# Side-chain swaps in an antibody Fv against acylphosphatase

The target is acylphosphatase from a Chloroflexota bacterium: MKIVSILINGKVQGVGFRAFVLGCANSRGLIGWVKNLRDGRVNIVAGGSEHDLDVFLAAVKSGPPGSKVNHIIVDEVQYDERLNNGLQNFVVVGR

The starting Fv, numbered sequentially along each chain, is: VH: EVQLQQSGPELVQPGASVKISCKTSGYDFTTLFIHWVKQSHGKSLEWIGGIFAHNGQTSYKQSFKDKATLTVDKSSSTAYMELNSLTSEDSAVYYCATHPFNYWGQGTLVTVSA VL: DILLTQSPAILSVSPGERVSFSCRASQSVEPFLHWFQQRINGSPRLLIEYAKYLVSGIPSRFSGSGSGTDFTLTINSVESEDIADYYCQQLSNGIATFGSGTKLEIK

Predicted complex (target, then binder):
Amino acid sequence: MKIVSILINGKVQGVGFRAFVLGCANSRGLIGWVKNLRDGRVNIVAGGSEHDLDVFLAAVKSGPPGSKVNHIIVDEVQYDERLNNGLQNFVVVGR
Amino acid sequence: EVQLQQSGPELVQPGASVKISCKTSGYDFTTLFIHWVKQSHGKSLEWIGGIFAHNGQTSYKQSFKDKATLTVDKSSSTAYMELNSLTSEDSAVYYCATHPFNYWGQGTLVTVSA
Amino acid sequence: DILLTQSPAILSVSPGERVSFSCRASQSVEPFLHWFQQRINGSPRLLIEYAKYLVSGIPSRFSGSGSGTDFTLTINSVESEDIADYYCQQLSNGIATFGSGTKLEIK
Repeated sequence: MKIVSILINGKVQGVGFRAFVLGCANSRGLIGWVKNLRDGRVNIVAGGSEHDLDVFLAAVKSGPPGSKVNHIIVDEVQYDERLNNGLQNFVVVGR
Repeated sequence: EVQLQQSGPELVQPGASVKISCKTSGYDFTTLFIHWVKQSHGKSLEWIGGIFAHNGQTSYKQSFKDKATLTVDKSSSTAYMELNSLTSEDSAVYYCATHPFNYWGQGTLVTVSA
Repeated sequence: DILLTQSPAILSVSPGERVSFSCRASQSVEPFLHWFQQRINGSPRLLIEYAKYLVSGIPSRFSGSGSGTDFTLTINSVESEDIADYYCQQLSNGIATFGSGTKLEIK
């Protein structure tokens, strides 16, 4: 299982973006989470196969109506507290 | 897996309206974005618009903005498309599909006859 | 608006031959280009996502390639079940555009 951390900048809060991300992740069977950051970005951590993660990332870049994705930072990570403590699905976290 | 079951064929008169349903199952409906596509006999696929079940927000192709109205009913996990002021040019098979078009309904034939 | 031009309109090949379908976009759409198969009387079926990713359950004889404005769907060794119409699609920000389609016939 590969784990990626994704930071998304743009018009991505207040536009249903987290629910969109949840739909994209669930359609690929990914585990992980998405949250809004206080600085206006969205943070995603997703775990799955490299293929499914690549497709997921491309789907997230397309965004829902009313959104605009300006910049994305993707890092492979070896540890995430939620995933390493048994998270079995994809969830929206925080407010 | 997501399943999309569309309402049955419609035979309607010119000037009438029709409302096509797309019932979803196997997934959390509120995370779905539902697309609608027209296919006239022997012709290409034409995107009509889409609706995000989470908040009801819609996007339409410009040529369909006055023709189609997209809605959702969260309680029944169903998306709807209403076509108004029907003409023979509206006779087609209409599909619903989930974003990113990985699941499709079976299609609904609409026939507009004089 | 983005225009997708598919060529040729009809491909006629013998079983076992390699066939390629062309899709050209009026502006760059990379990577938001997808390929669909539609058999007679069937719903469209997604084959390739984001130019090059084979969808789970689709036979490995199908592949996608290309970038920018020029994209190709390839069937490495055509089988009789591959008789269908093939469409490219651009999909971005919840807005989709389909190409005109290419019909595959088997000699």

All structures and binding effects here are computed predictions, not measurements.

## 1. Light Gly94

Does swapping light glycine 94 to tyrosine make the binder stick better? This CDR-L3 glycine only grazes target Gly63 and Pro65.

No, predicted binding is far worse, and the starting design remains the incumbent. The variant has no reliable bound structure. A large ring may not fit so close to the target's loop.

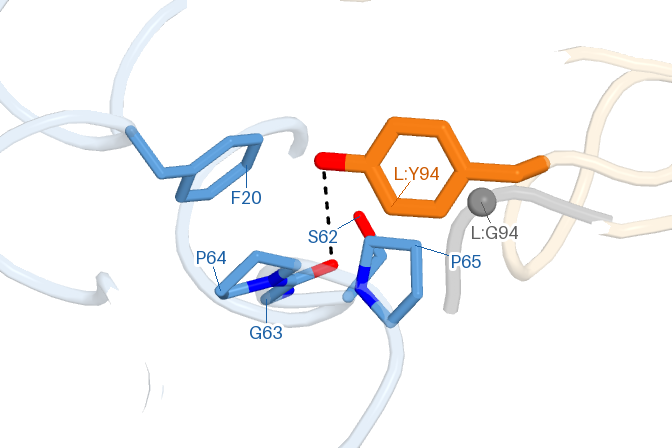
Light glycine 94 to tyrosine near target Gly63 and Pro65, with the old side chain gray, the new one orange and target residues blue. These views use one predicted model apiece and draw its polar contacts as dashes; some don't hold up in repeat predictions, and the text doesn't count them.

## 2. Light Glu49 and Leu54

Would swapping light glutamate 49 to tyrosine and light leucine 54 to tyrosine give a firmer hold? Glu49, a framework residue, forms a salt bridge with target Arg28, while Leu54 in CDR-L2 brushes target His51.

No, the predicted hold is far weaker, and the binder's placement becomes uncertain. Losing the charge pair is a plausible cause, though this trial cannot separate the swaps.

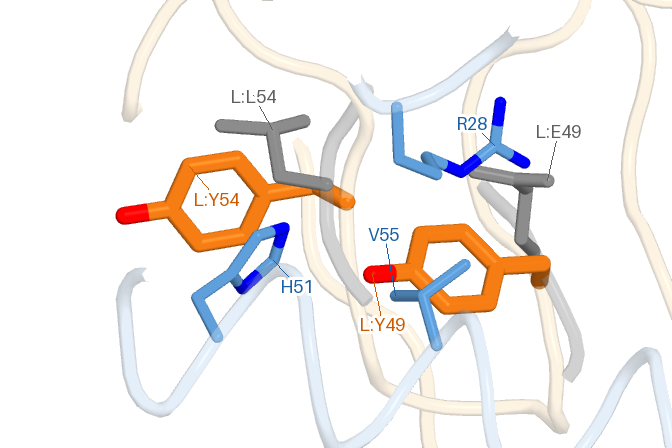
Light glutamate 49 to tyrosine and leucine 54 to tyrosine, overlaid on the earlier pose near target Arg28, His51 and Val55.

## 3. Light Asn93

Does binding survive swapping light asparagine 93 to glycine? The backbone of this CDR-L3 residue hydrogen bonds to that of target Ser62.

No, it is predicted to weaken, and no dependable complex emerges. Glycine can still make backbone bonds, so the asparagine side chain probably helps hold the loop in position.

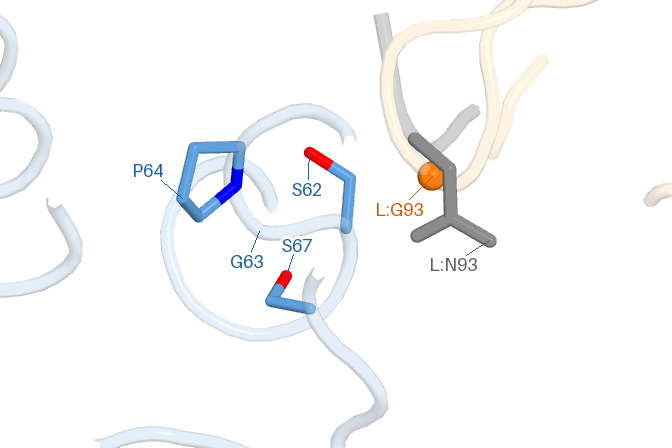
Light asparagine 93 to glycine near target Ser62, Gly63, Pro64 and Ser67.

## 4. Heavy Thr31 and light Ser92

Does the binder stick better after swapping heavy threonine 31 to valine and light serine 92 to arginine? Thr31 in CDR-H1 rests on target Leu22, and Ser92 in CDR-L3 just reaches target Ser62.

Yes, predicted binding improves, and this becomes the incumbent. Val31 covers target Leu22 and Gly23, and Arg92 lies against target Ser62. Trading a hydroxyl for a methyl plausibly suits that nonpolar helix patch, but either swap could supply the gain.

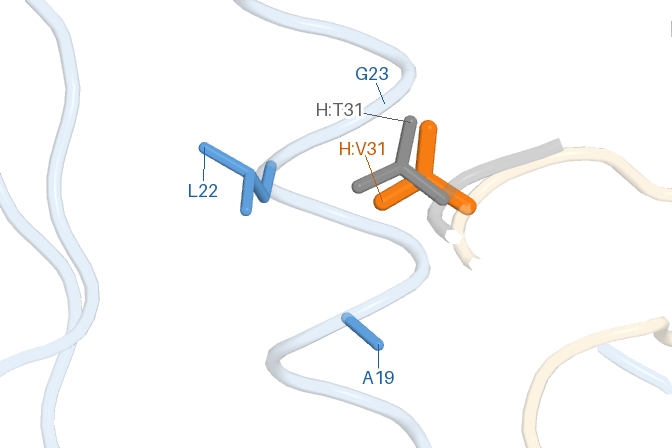
Heavy threonine 31 to valine near target Ala19, Leu22 and Gly23.

## 5. Light Pro31

Would swapping light proline 31 to glutamate tighten the grip? This CDR-L1 proline has no lasting contact with the target.

No, the modelled grip is about as firm as before, and the incumbent stays. Glu31 only skims target Lys61. The charges are complementary, but no salt bridge forms in this model.

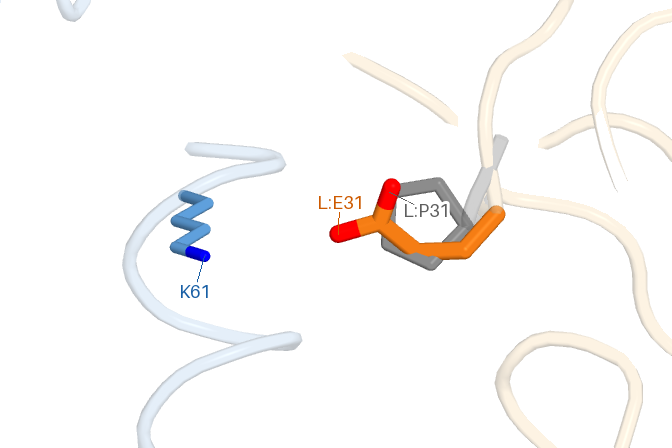
Light proline 31 to glutamate near target Lys61.

## 6. Heavy Phe52 and light Arg92

Does binding come through intact on swapping heavy phenylalanine 52 to valine and light arginine 92 to leucine? Phe52 in CDR-H2 sits against target Gly16, Ala19 and Phe20, and Arg92 against target Ser62.

No, computed binding weakens. Leu92 still meets target Ser62, but Val52 loses steady contact. Heavy His54 also leaves target Ala19, and heavy Tyr27 loses its hydrogen bond to the backbone of target Ser27. Valine seems too short for this hydrophobic patch, although Leu92 may contribute.

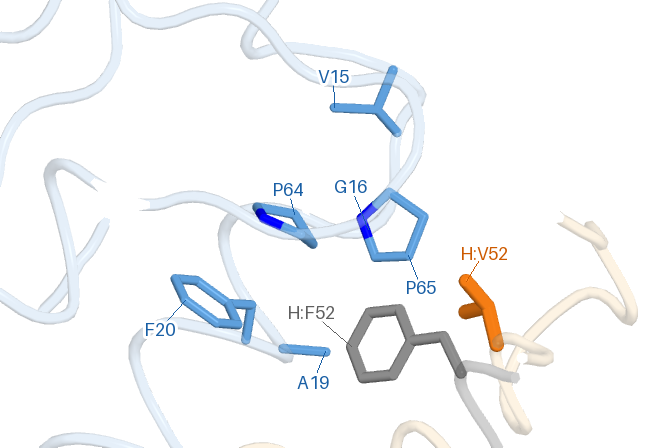
Heavy phenylalanine 52 to valine near target Gly16, Ala19 and Phe20.

## 7. Light Glu49

Does swapping light glutamate 49 to aspartate improve binding? The glutamate pairs with target Arg28.

No, predicted binding is far worse, with no trustworthy placement on the target. Aspartate keeps the charge but is one carbon shorter, suggesting that reach matters here.

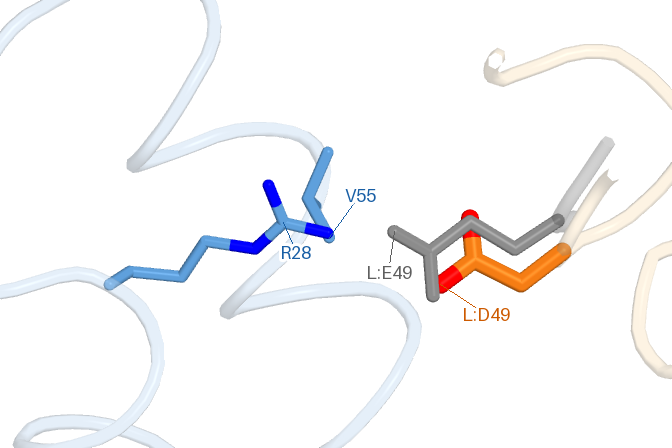
Light glutamate 49 to aspartate near target Arg28 and Val55.

## 8. Heavy Phe52 and light Glu49

Would the binder hold more firmly after swapping heavy phenylalanine 52 to tryptophan and light glutamate 49 to methionine? Phe52 covers target Gly16, Ala19 and Phe20, and Glu49 bridges to target Arg28.

No, far less firmly in the prediction, and the bound arrangement is unresolved. Methionine has length but no charge. That could explain the loss by itself, so tryptophan's effect remains unknown.

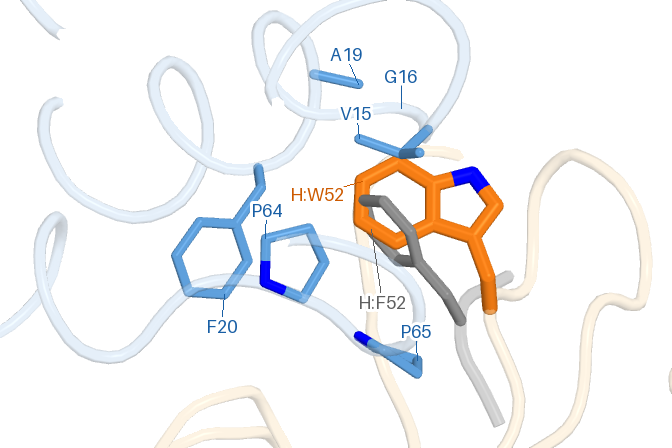
Heavy phenylalanine 52 to tryptophan, overlaid on the earlier pose near target Gly16, Ala19 and Phe20.

## 9. Light Phe32 and Glu49

Does binding survive swapping light phenylalanine 32 to proline and light glutamate 49 to methionine? Phe32 in CDR-L1 leans on target Lys61 and Ser62, while Glu49 pairs with target Arg28.

No, predicted binding drops sharply, and no convincing complex forms. Proline removes an aromatic surface and constrains the backbone, but the missing carboxylate is again a likely cause.

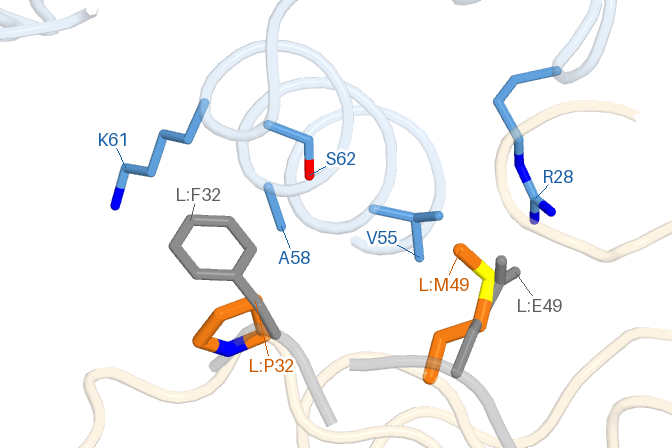
Light phenylalanine 32 to proline and glutamate 49 to methionine near target Arg28, Lys61 and Ser62.

## 10. Heavy Gly56

Does swapping heavy glycine 56 to aspartate make the binder stick better? This CDR-H2 glycine makes no steady contact with the target.

Yes, modelled binding improves, and the variant becomes the incumbent. Asp56 makes no steady contact either, so direct contacts do not explain the gain. An effect on loop shape or overall charge is possible.

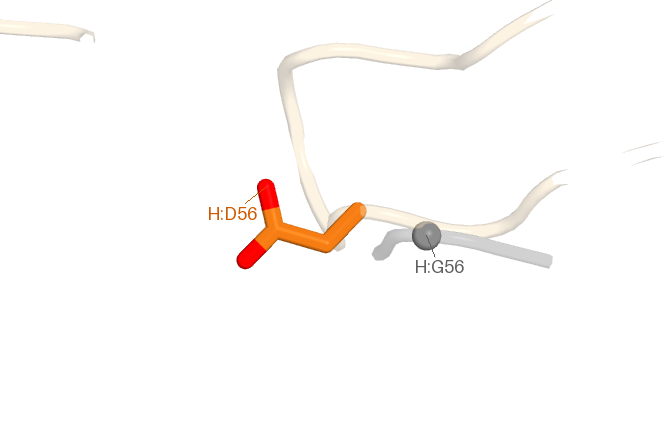
Heavy glycine 56 to aspartate, with no target residue close enough to draw.

## 11. Light Phe32 and Tyr50

Would swapping light phenylalanine 32 to tyrosine and light tyrosine 50 to phenylalanine strengthen the hold? Phe32 touches target Lys61 and Ser62, and Tyr50 in CDR-L2 lies across target Val55, Ala58 and Ala59.

No, the predicted hold is weaker. Phe50 keeps those contacts, but Tyr32 loses target Lys61, and a backbone hydrogen bond between light Asn93 and target Gly63 disappears. The added hydroxyl may nudge neighboring loops, though neither swap is tested alone.

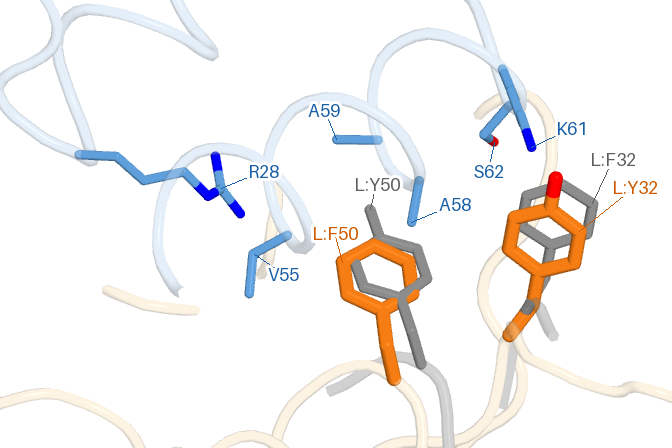
Light phenylalanine 32 to tyrosine and tyrosine 50 to phenylalanine near target Val55, Ala58, Ala59, Lys61 and Ser62.

## 12. Heavy Val31 and light Glu49

Does binding withstand swapping heavy valine 31 to serine and light glutamate 49 to tyrosine? Val31 rests on target Leu22 and Gly23, and Glu49 pairs with target Arg28.

No, it is computed to weaken greatly, leaving no reliable pose. Serine offers less nonpolar surface, but any cost is hard to distinguish from that of losing the salt bridge.

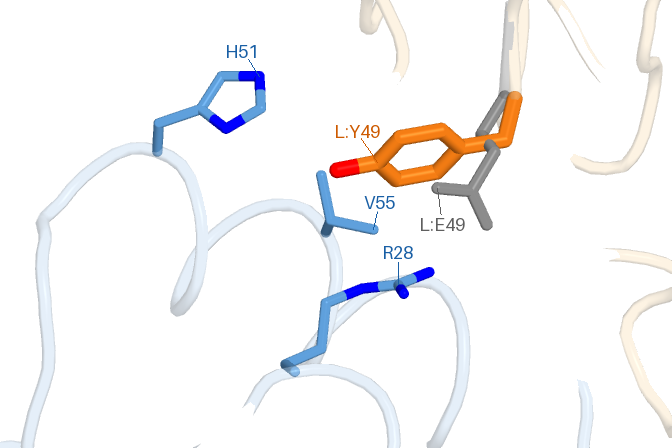
Light glutamate 49 to tyrosine, overlaid on the earlier pose near target Arg28, His51 and Val55.

## 13. Light Glu49

Does swapping only light glutamate 49 to tyrosine improve binding? In the incumbent, the glutamate forms its salt bridge with target Arg28.

No, predicted binding is far worse, and the binder's position is again uncertain. This swap is enough on its own, so trials 2 and 12 say little about their accompanying swaps. A bulky neutral ring apparently cannot replace the carboxylate.

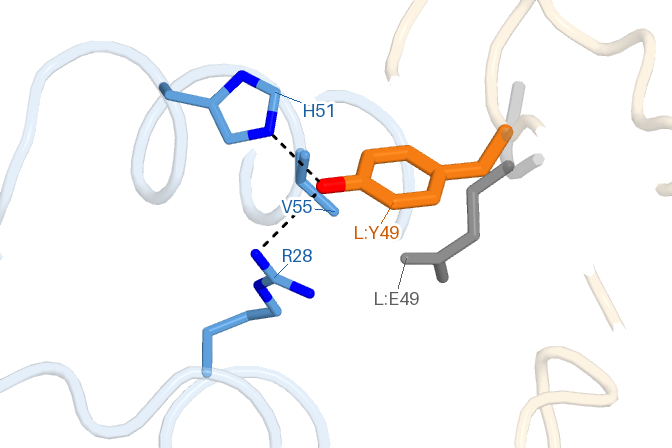
Light glutamate 49 to tyrosine near target Arg28, His51 and Val55.

## 14. Heavy Val31 and light Arg92

Would the grip be firmer after swapping heavy valine 31 to threonine and light arginine 92 to leucine? Val31 contacts target Leu22 and Gly23, while Arg92 now only brushes target Ser62.

No, the modelled grip is weaker. Thr31 keeps target Leu22 but loses Gly23. Leu92 settles against target Ser62, yet light Asn93 loses a hydrogen bond from its backbone to that serine. The result fits a preference for nonpolar heavy 31, but Leu92 also appears in the weaker design of trial 6.

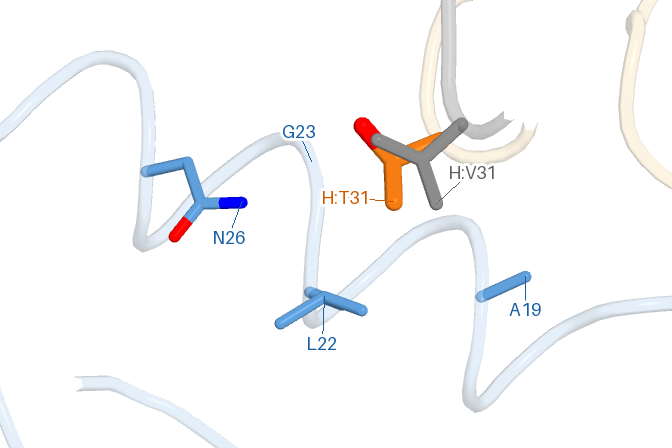
Heavy valine 31 to threonine near target Leu22 and Gly23.

## 15. Light Asn93 and Gly94

Does binding survive swapping light asparagine 93 to histidine and light glycine 94 to serine? Asn93 hydrogen bonds with target Ser62, Gly63 and Pro64, and Gly94 grazes target Gly63 and Pro65.

No, predicted binding is far weaker. Ser94 gains a hydrogen bond to the backbone of target Gly63 and rests on target Pro65. His93 still bonds to target Ser62, but loses the backbone-to-backbone pairing and the bond to target Pro64. The new contacts seemingly cannot replace the close fit of the original loop.

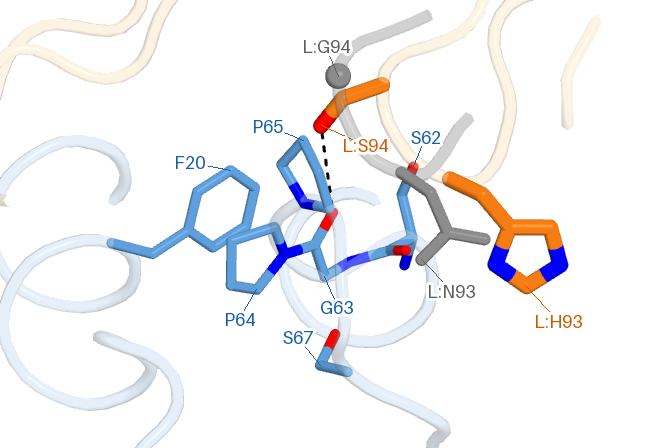
Light asparagine 93 to histidine and glycine 94 to serine near target Ser62, Gly63, Pro64 and Pro65.

## 16. Heavy Phe101 and light Pro31

Does the binder stick better after swapping heavy phenylalanine 101 to leucine and light proline 31 to glutamate? Neither Phe101 in CDR-H3 nor Pro31 steadily touches the target.

Yes, predicted binding improves greatly, giving a new incumbent. Leu101 meets target Ser27, and Glu31 forms a salt bridge with target Lys61. Heavy Pro100 gains target Gly23 and Ser27, and heavy Phe52 gains target Pro64. Hydrogen bonds from heavy Tyr27 to target Asn26 and from the light Asn93 backbone to target Ser62 are lost.

Glu31 alone changes little in trial 5, on an earlier incumbent. The smaller leucine may let CDR-H3 settle against the helix, with the salt bridge benefiting from that fit.

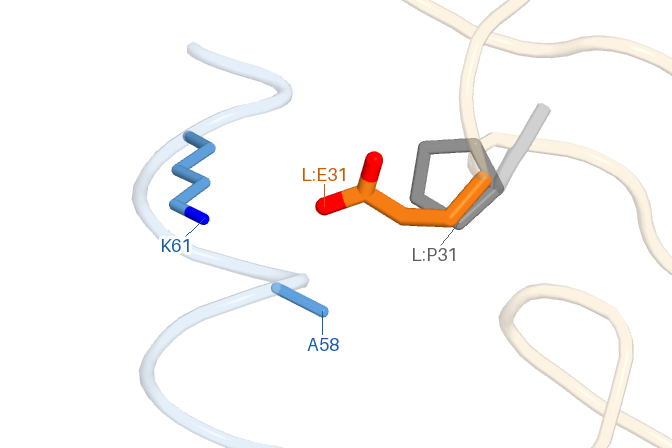
Light proline 31 to glutamate near target Ala58 and Lys61.

## 17. Heavy Val31 and light Glu49

Would swapping heavy valine 31 to leucine and light glutamate 49 to isoleucine give a firmer hold? Val31 covers target Leu22 and Gly23, while Glu49 pairs with target Arg28 and now rests on target Val55.

No, the computed hold is far weaker. Leu31 adds target Ala19, but Ile49 has no salt bridge and scarcely reaches target Val55. Heavy Tyr27 loses its bond to the backbone of target Ser27, and heavy Pro100 leaves target Gly23. The lost charge pair is the likeliest cause.

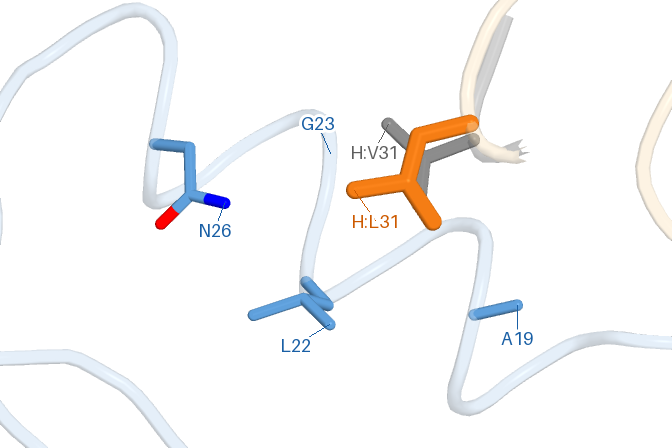
Heavy valine 31 to leucine near target Ala19, Leu22 and Gly23.

## 18. Heavy Val31 and His99

Does binding survive swapping heavy valine 31 to leucine and heavy histidine 99 to leucine? Val31 lies on target Leu22 and Gly23, and His99 in CDR-H3 on target Phe20.

Yes, predicted binding stays about level, and the incumbent is kept. Leu31 again adds target Ala19, while Leu99 has no steady contact and heavy Tyr27 again loses its bond to target Ser27. Gains and losses may cancel. Leu31 is tolerated here, which points to Ile49 as the main problem in trial 17.

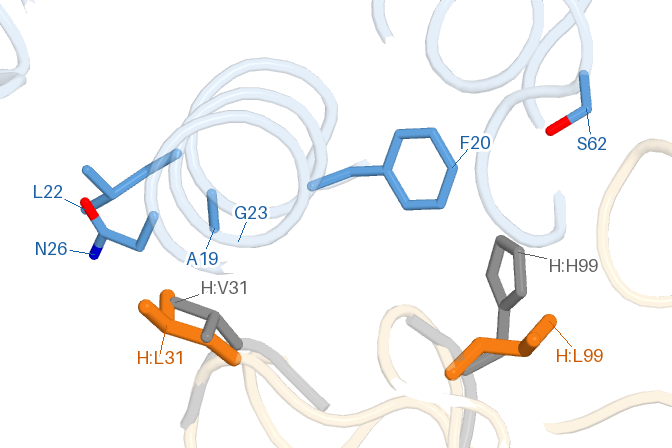
Heavy valine 31 to leucine and histidine 99 to leucine near target Ala19, Phe20, Leu22 and Gly23.

## Which design comes out best?

The best is the design from trial 16: VH: EVQLQQSGPELVQPGASVKISCKTSGYDFTVLFIHWVKQSHGKSLEWIGGIFAHNDQTSYKQSFKDKATLTVDKSSSTAYMELNSLTSEDSAVYYCATHPLNYWGQGTLVTVSA VL: DILLTQSPAILSVSPGERVSFSCRASQSVEEFLHWFQQRINGSPRLLIEYAKYLVSGIPSRFSGSGSGTDFTLTINSVESEDIADYYCQQLRNGIATFGSGTKLEIK

It carries heavy Val31, Asp56 and Leu101 with light Glu31 and Arg92. It is predicted to bind far better than the starting design, and its interface is modelled with confidence.

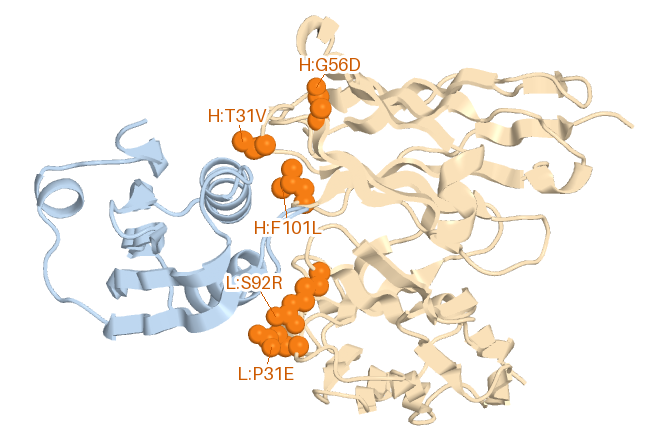
The final complex, with the target pale blue, the binder pale orange and side chains that differ from the start as orange spheres.

## What does this target want from a binder?

Above all, the predictions favor glutamate at light 49, with both the charge and the reach to meet target Arg28. Every design that replaces it fares far worse, even with aspartate. They also favor light Asn93 and Gly94 against the target's Ser62 to Ser67 stretch, where the fit seems to need asparagine's hydrogen bonds and little bulk beside it.

Along the target helix from Ala19 to Ser27, the favored design uses nonpolar surfaces: heavy Val31, the ring of Phe52, Pro100 and Leu101, with heavy Tyr27 bonding to the target backbone. On the helix from His51 to Ser62, it uses light Phe32, Tyr50 and Tyr53, with light Glu31 opposite target Lys61. Heavy Asp56 helps for unclear reasons, and light Arg92 is supported only by paired swaps.

The predictions argue against replacing light Glu49 or disturbing the light Asn93 and Gly94 pair. More tentatively, they disfavor shrinking heavy Phe52, making heavy 31 polar or placing leucine at light 92.